Designing a nanobody against the thioesterase YigI

A protein surface that mixes charged and nonpolar side chains poses an awkward chemical problem. Covering its nonpolar groups is rewarding, but doing so also strips water from the neighboring charges, which then need new partners. The site considered here, on the medium/long-chain acyl-CoA thioesterase YigI from Gammaproteobacteria, was of this kind, with arginines and glutamates lying among leucine, valine and isoleucine.

Target sequence: MSKLASLGYTLCEDMQGFSAIAGPYYEKTELGVVTRALEITEQHLNPQGVVHGGVSLAMMDFVIYRAIGDELTHDKQFATIQLNTNFLAAVKLGDVVYGRGRIQRSTRSVIFAEGELYTETRSTMQGTGIWKVLGSK

Starting nanobody: DVQLVESGGGLVQAGGSLRLSCAASGFTVSDENMYWGRQAPGKGREWVSGIKGVTGKTAYASSVKGRFTISRDNAKNTLYLQMNNLKPEDTALYYCAKEEFGDGYKFYWGQGTQVTVSS

The two are predicted to dock like this:
Amino acid sequence: MSKLASLGYTLCEDMQGFSAIAGPYYEKTELGVVTRALEITEQHLNPQGVVHGGVSLAMMDFVIYRAIGDELTHDKQFATIQLNTNFLAAVKLGDVVYGRGRIQRSTRSVIFAEGELYTETRSTMQGTGIWKVLGSK
Amino acid sequence: DVQLVESGGGLVQAGGSLRLSCAASGFTVSDENMYWGRQAPGKGREWVSGIKGVTGKTAYASSVKGRFTISRDNAKNTLYLQMNNLKPEDTALYYCAKEEFGDGYKFYWGQGTQVTVSS
Repeated sequence: MSKLASLGYTLCEDMQGFSAIAGPYYEKTELGVVTRALEITEQHLNPQGVVHGGVSLAMMDFVIYRAIGDELTHDKQFATIQLNTNFLAAVKLGDVVYGRGRIQRSTRSVIFAEGELYTETRSTMQGTGIWKVLGSK
Repeated sequence: DVQLVESGGGLVQAGGSLRLSCAASGFTVSDENMYWGRQAPGKGREWVSGIKGVTGKTAYASSVKGRFTISRDNAKNTLYLQMNNLKPEDTALYYCAKEEFGDGYKFYWGQGTQVTVSS
């Protein structure tokens, strides 16, 4: 049993393709507050045994994308235009990384949004970005 | 700097209504994700309702859905909780909360206002 299952997290929907490889990601919802999570395992390490920076980048993109859907709709597609991130602290094997995102500004065609990744003890990444509204899936 | 002051609590008979207010200062309510929580005697704190700042999307705990309505008045910088058809199990200290995004999973909580529902 994963750490996340024992904490009441469930596997995110549509965990397939790259998201399944870079993840898998889990989630827990309380009153419209959705927290996503990833347990760091050996598959997330670079050859030096350190968490690959791309793992955090992929998680940030996923977290923000899903947060946009939570606030607006999961029936539309959004395309990433820009994602800027700051790596704030190291992530290591066995960590659980949590993530939350929120919309900063929503227009008909463009969404500005931000995200944060953190462990139980500290923030590990901050992100901001821009998404294009494409249409129905 | 940030301040949340709840009011509007009191004693009410079952089936009655109350409107709670949360006057905010130090930030703009419509820019932030805002929430109501409550804590009954001898129990843990539970989330009641939330409203997203940018979209205005609302959410409710299943125990209050259809009876409670979260709203806000941007001109007064105030969050509200309209509570209808109150039940004794709604008796609790009610808190408003502001999300502290960018500092992990943190919230700024008010001091609370007591709601007591008599049978």

All structures and effects on binding were computed, not measured, and may be mistaken. Residues were numbered sequentially along each chain, without an antibody numbering scheme. Each round made substitutions in the template, meaning the best design so far, and was judged against it.

In the starting model, the binder's third complementarity-determining loop, CDR3, lay across the target's strands. Its Glu99 formed a salt bridge with target Arg100, and its Phe101 rested on target residues Arg100 to Arg102 and Glu114 to Glu116. In CDR1, Glu32 paired with target Arg102, while CDR2 reached the target helix bearing Asp70 and Glu71.

Round 1 made Thr55→Ile and Phe101→Tyr, and the modelled interface deteriorated sharply. In the template, Thr55 of CDR2 had leaned on target Glu71, and Phe101 had covered the strands. The variant could not be placed reliably, so its contacts were unknown. Burying tyrosine's hydroxyl may have been costly, as may losing threonine's hydroxyl beside a glutamate.

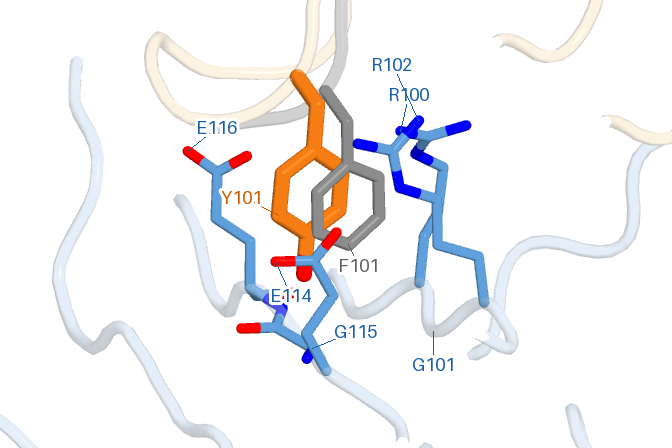
Phe101→Tyr beside target Arg100, Arg102, Glu114 and Glu116, with the old side chain in gray, the new one in orange and target residues in blue. Dashes in these pictures mark polar contacts in a single prediction; the text goes by what most predictions agree on, which may be fewer bonds.

Round 2, Thr55→Asn with Tyr105→Met, was computed to be unfavorable. Asn55 made a hydrogen bond to the backbone of target Glu71. However, where Tyr105 in CDR3 had lain against target Arg100 and Tyr118, methionine only grazed target Glu116. Binder Val54 also lost target Gln104, and binder Lys57 lost its hydrogen bond to the backbone of target Asp70. The new bond apparently did not repay these losses.

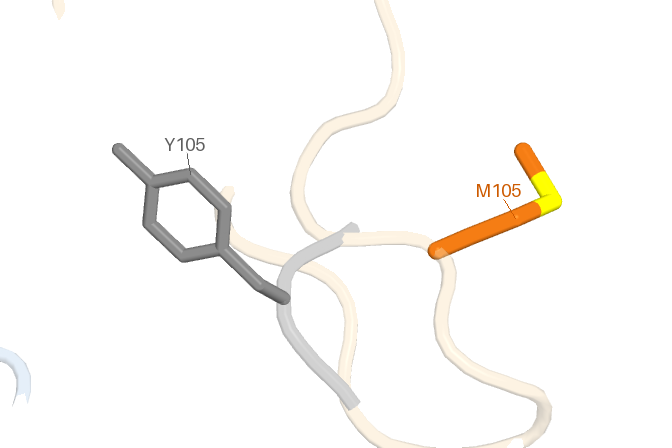
Tyr105→Met, with the old binder laid onto the new pose and no target residue near enough to be drawn.

In round 3, Thr55→Lys and Glu99→Tyr left the nanobody far less likely to bind, by the model. No dependable pose emerged. Lysine might have complemented target Glu71, but tyrosine could not supply the negative charge that had paired with target Arg100, a plausible source of the damage.

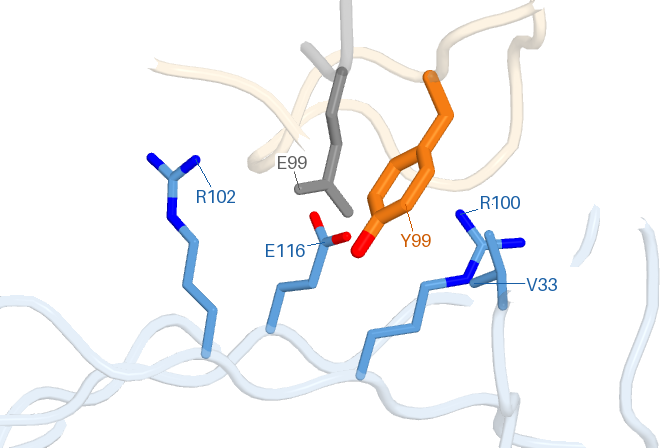
Glu99→Tyr with target Val33, Arg100, Arg102 and Glu116.

Round 4 combined Tyr35→Arg with Glu99→Asp and was computed to be strongly unfavorable. The binding geometry was left uncertain. Tyr35 in CDR1 had touched target Val33, a nonpolar neighbor poorly suited to arginine. Aspartate kept the charge at binder position 99 but, being one methylene shorter, may have struggled to reach target Arg100.

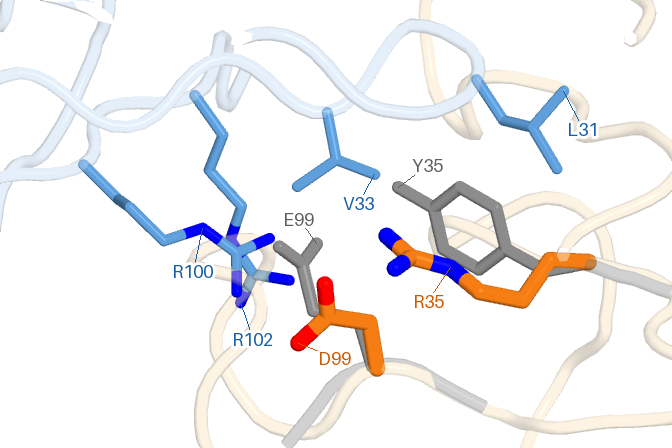
Tyr35→Arg and Glu99→Asp laid onto the earlier pose, near target Leu31, Val33, Arg100 and Arg102.

With Thr55→Ser and Glu99→Ser in round 5, the modelled interface deteriorated greatly, and no trustworthy arrangement was found. The first substitution removed only a methyl group beside target Glu71, whereas the second removed the acid facing target Arg100. The lost salt bridge was the likelier cause, although the pairing could not prove it.

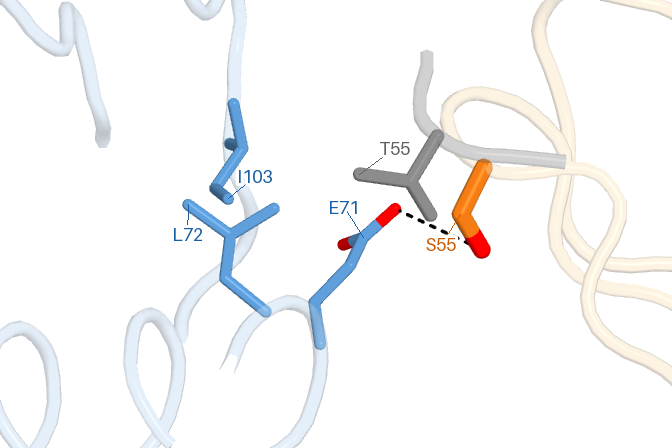
Thr55→Ser beside target Glu71, Leu72 and Ile103.

Round 6 introduced Phe101→Gly and Phe107→Ser, and the model rated binding much less likely. It could not settle on a pose. Binder Phe107 had only brushed target Arg100, but Phe101 had spanned a broad patch that included target Gly101 and Gly115. Glycines leave a strand's backbone exposed for a flat ring to lie on, and removing the ring probably left that patch uncovered.

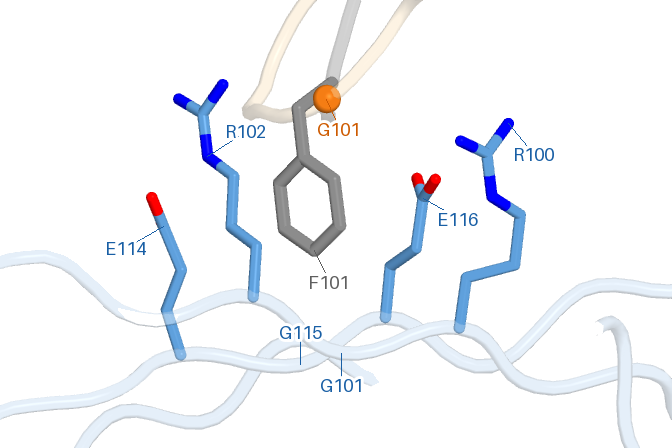
Phe101→Gly laid onto the earlier pose, over target Arg100 to Arg102 and Glu114 to Glu116.

Phe101→Gln and Tyr105→Leu, in round 7, were together computed to be highly unfavorable, with no reliable placement. The binder gave up both the ring over the target's glycines and the ring against target Arg100 and Tyr118. Polar glutamine and branched leucine presumably made poor replacements for those flat surfaces.

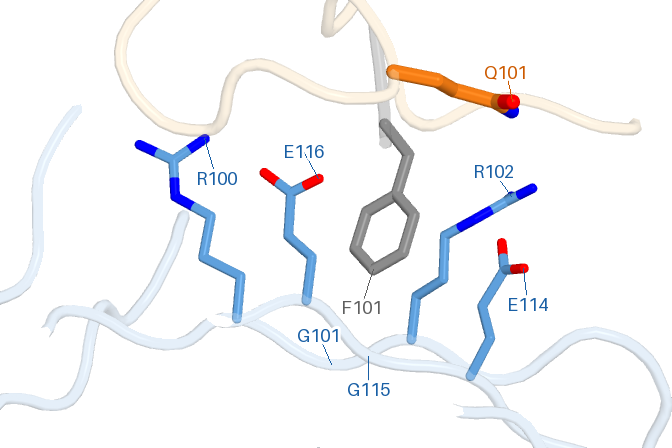
Phe101→Gln among target Arg100, Gly101, Arg102, Glu114, Gly115 and Glu116.

Round 8 paired Asn33→Trp with Glu99→Asp, and the modelled interface deteriorated severely. Asn33 in CDR1 had made only glancing contact with target Glu71 and Arg102, and the prediction was too uncertain to locate its replacement. Either tryptophan's bulk or the shortened acid opposite target Arg100 could have been responsible.

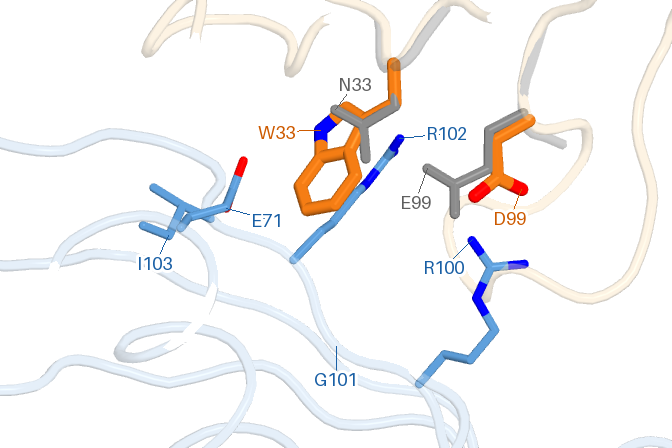
Asn33→Trp and Glu99→Asp laid onto the earlier pose, with target Glu71, Arg100, Arg102 and Ile103.

In round 9, Val54→Ala and Lys57→Asp made binding less likely, by the model, and left the pose in doubt. Val54 had nestled against target Ile103 and Gln104, and alanine offered less surface. Lys57 had bonded to the backbone of target Asp70 and lain along Glu71, so an aspartate there probably met repulsion from those acids.

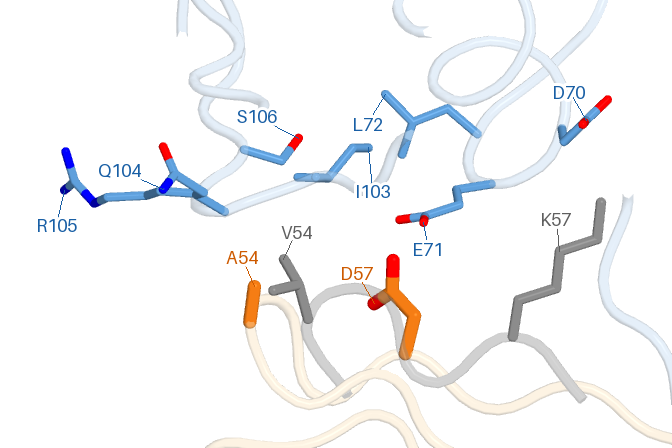
Val54→Ala and Lys57→Asp near target Asp70, Glu71, Ile103 and Gln104.

Round 10 tried Ala59→Gln and Gly104→Arg, which were computed to be roughly neutral. Binder position 59 stayed at the fringe of the target loop, near Gly32. Arg104 kept glycine's backbone hydrogen bond to target Glu116, reached target Tyr118, Thr121 and Arg122, and bonded to the backbone of target Glu120. The added contacts brought no clear benefit, perhaps because immobilizing and dehydrating an arginine carries its own cost. The starting design remained the template.

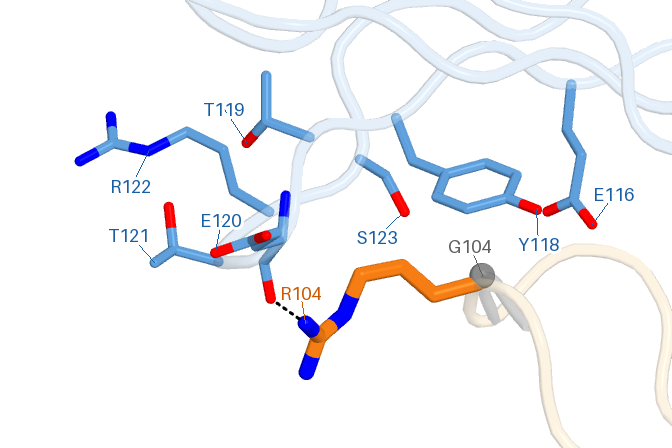
Gly104→Arg with target Glu116, Tyr118, Glu120, Thr121 and Arg122.

Round 11, Lys57→Phe with Phe101→Ile, was computed to be very unfavorable and gave no credible pose. Phenylalanine could not reproduce lysine's hydrogen bond to target Asp70. Isoleucine kept binder position 101 nonpolar but not flat, so shape may have mattered there as well as hydrophobicity.

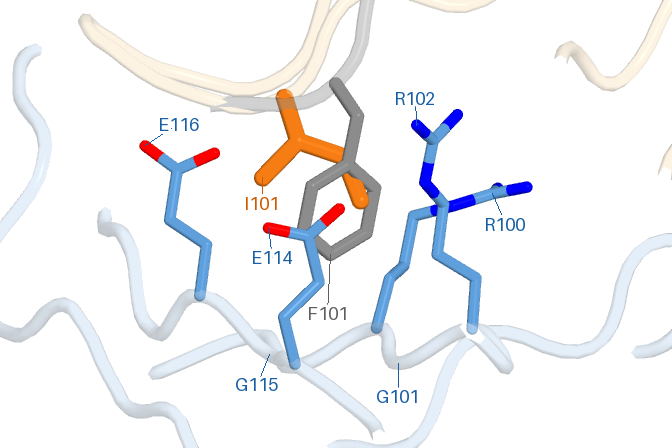
Phe101→Ile over target Arg100 to Arg102 and Glu114 to Glu116.

Round 12 made Asn33→Trp and Tyr105→Arg, and the modelled interface improved. Trp33 settled against target Val33 and Arg102, turning a marginal position into a substantial contact. Arg105 retained tyrosine's contacts with target Arg100 and Tyr118, despite placing like charges close together. Elsewhere, binder Tyr35 and Ala59 packed against target Leu31, and binder Thr55 gained a hydrogen bond to target Glu71. Both substitutions entered the template. Since tryptophan was accommodated here, Asp99 became the stronger suspect in round 8.

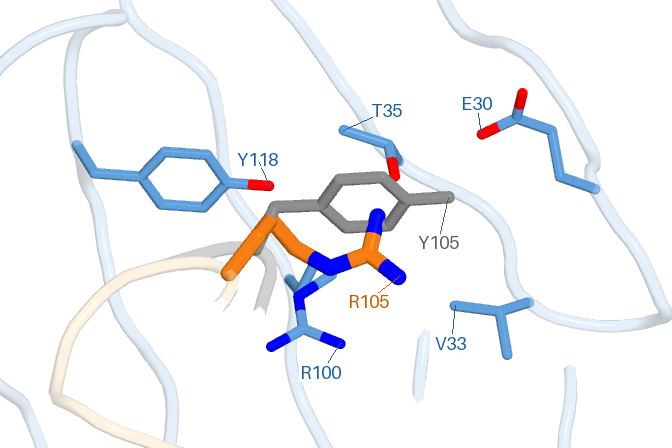
Tyr105→Arg with target Glu30, Val33, Arg100 and Tyr118.

In round 13, Tyr35→Pro and Gly102→Ser made the design much less likely to bind, by the model. Pro35 still touched target Leu31, and Ser102 kept the backbone hydrogen bond to target Glu116, but the whole nanobody shifted. Its Trp33 left target Arg102, and its Lys52 and Lys57 lost their bonds to the backbones of target Gly32 and Asp70. Introducing proline or replacing glycine restricts a backbone, and either could have displaced the loops.

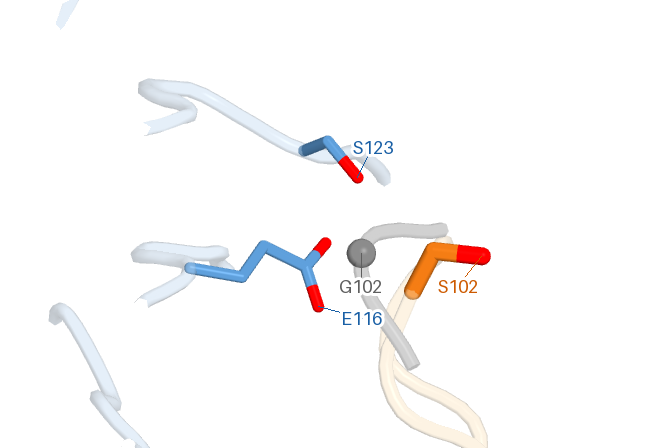
Gly102→Ser beside target Glu116 and Ser123.

Gly50→Pro and Gly104→Ala, in round 14, were computed to be favorable and were carried forward. In CDR2, Pro50 pressed against target Leu31, which glycine had scarcely reached, while binder Tyr35 and Ala59 lost their packing on that leucine. The backbone hydrogen bond at binder position 104 moved from target Glu116 to Ser123. Better coverage of the leucine or reduced flexibility might explain the gain, but neither substitution was tested alone.

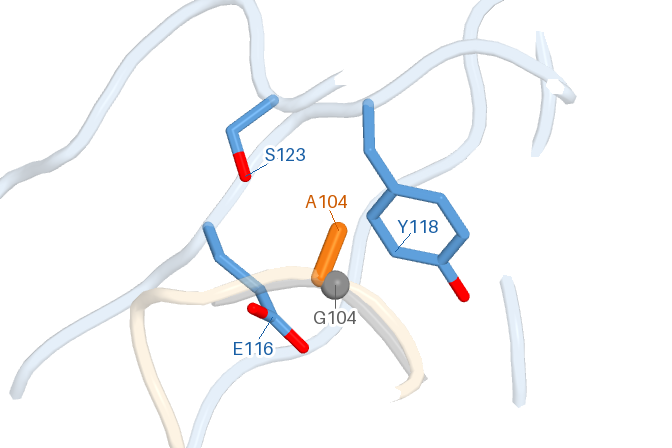
Gly104→Ala with target Glu116, Tyr118 and Ser123.

Round 15 introduced Glu32→Ser and Trp33→Gly, and the modelled interface deteriorated steeply. Serine gave up the salt bridge to target Arg102. Tryptophan had by then been covering target Val33, Arg100 and Arg102, whereas glycine made no lasting contact. Binder Arg105 also lost target Tyr118. The result suggested that CDR1's combination of an acid and a ring around target Arg102 mattered, without separating their contributions.

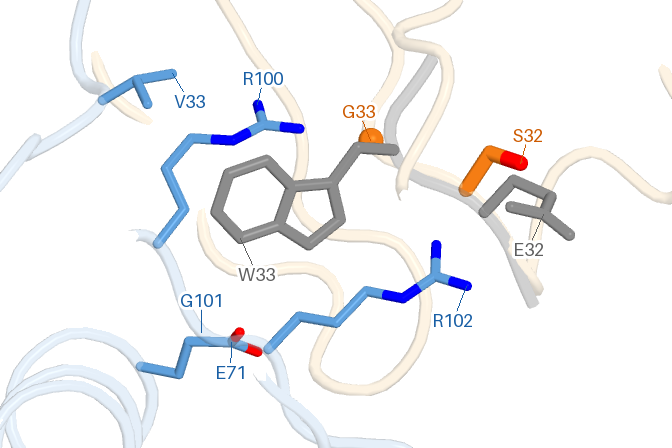
Trp33→Gly and Glu32→Ser near target Val33, Glu71, Arg100 and Arg102.

With Lys52→Leu and Asp103→Ser in round 16, the nanobody became more likely to bind, by the model, and both were kept. Lysine had bonded to the backbone of target Gly32 and touched Glu71, whereas leucine made a nonpolar contact with target Val33. Asp103 had only skimmed target Glu116 and Ser123, but Ser103 bonded through its backbone to Glu116, possibly helped by the removal of a negative charge. Binder Val54 and Ala59 also regained target Ile103 and Leu31, respectively, and the backbone of binder Gly102 bonded to target Ser123.

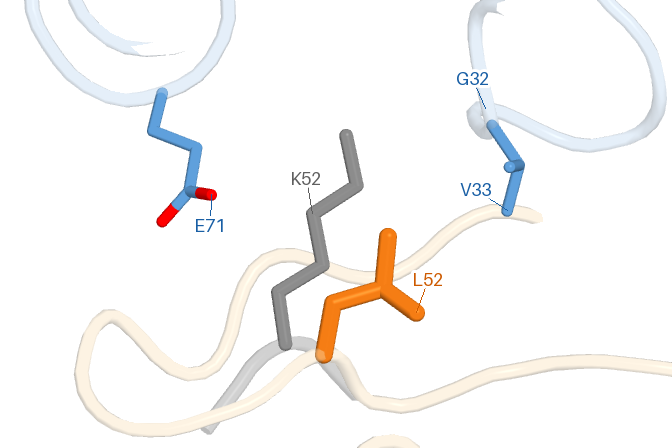
Lys52→Leu with target Gly32, Val33 and Glu71.

The best design overall thus carried Asn33→Trp, Gly50→Pro, Lys52→Leu, Asp103→Ser, Gly104→Ala and Tyr105→Arg. Its interface was predicted with confidence, and the model rated it far more likely to bind than the start.

Final nanobody: DVQLVESGGGLVQAGGSLRLSCAASGFTVSDEWMYWGRQAPGKGREWVSPILGVTGKTAYASSVKGRFTISRDNAKNTLYLQMNNLKPEDTALYYCAKEEFGSARKFYWGQGTQVTVSS

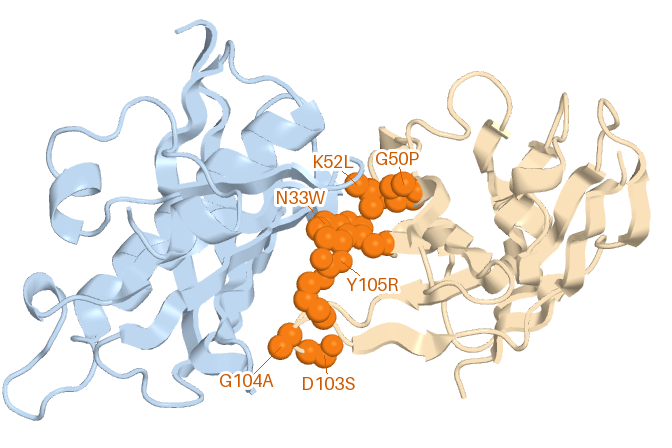
The final complex, with the target in pale blue, the binder in pale orange and the side chains that differ from the start as orange spheres.

Taken together, the predictions favored a binder that met the target's arginines with both acids and rings: Glu32 and Glu99 for salt bridges, Trp33 against the arginines and target Val33, and Phe101 over the glycine patch. They favored nonpolar side chains at binder positions 47, 50, 52 and 59 around target Leu31 and Val33, and Val54 against target Ile103. Hydrogen bond donors, binder Thr55 and Lys57, suited the acidic helix. Small, uncharged residues at binder positions 102 to 104 presented their backbone to target Glu116, although arginine was tolerated at 104, and tyrosine or arginine at 105 covered target Arg100 and Tyr118.

The predictions disfavored shortening or neutralizing the binder's Glu99, replacing its Phe101, stripping its Glu32 and Trp33, and putting arginine or proline at position 35 or aspartate or phenylalanine at position 57. Because the substitutions always came in pairs, each of these single-position preferences remained an inference.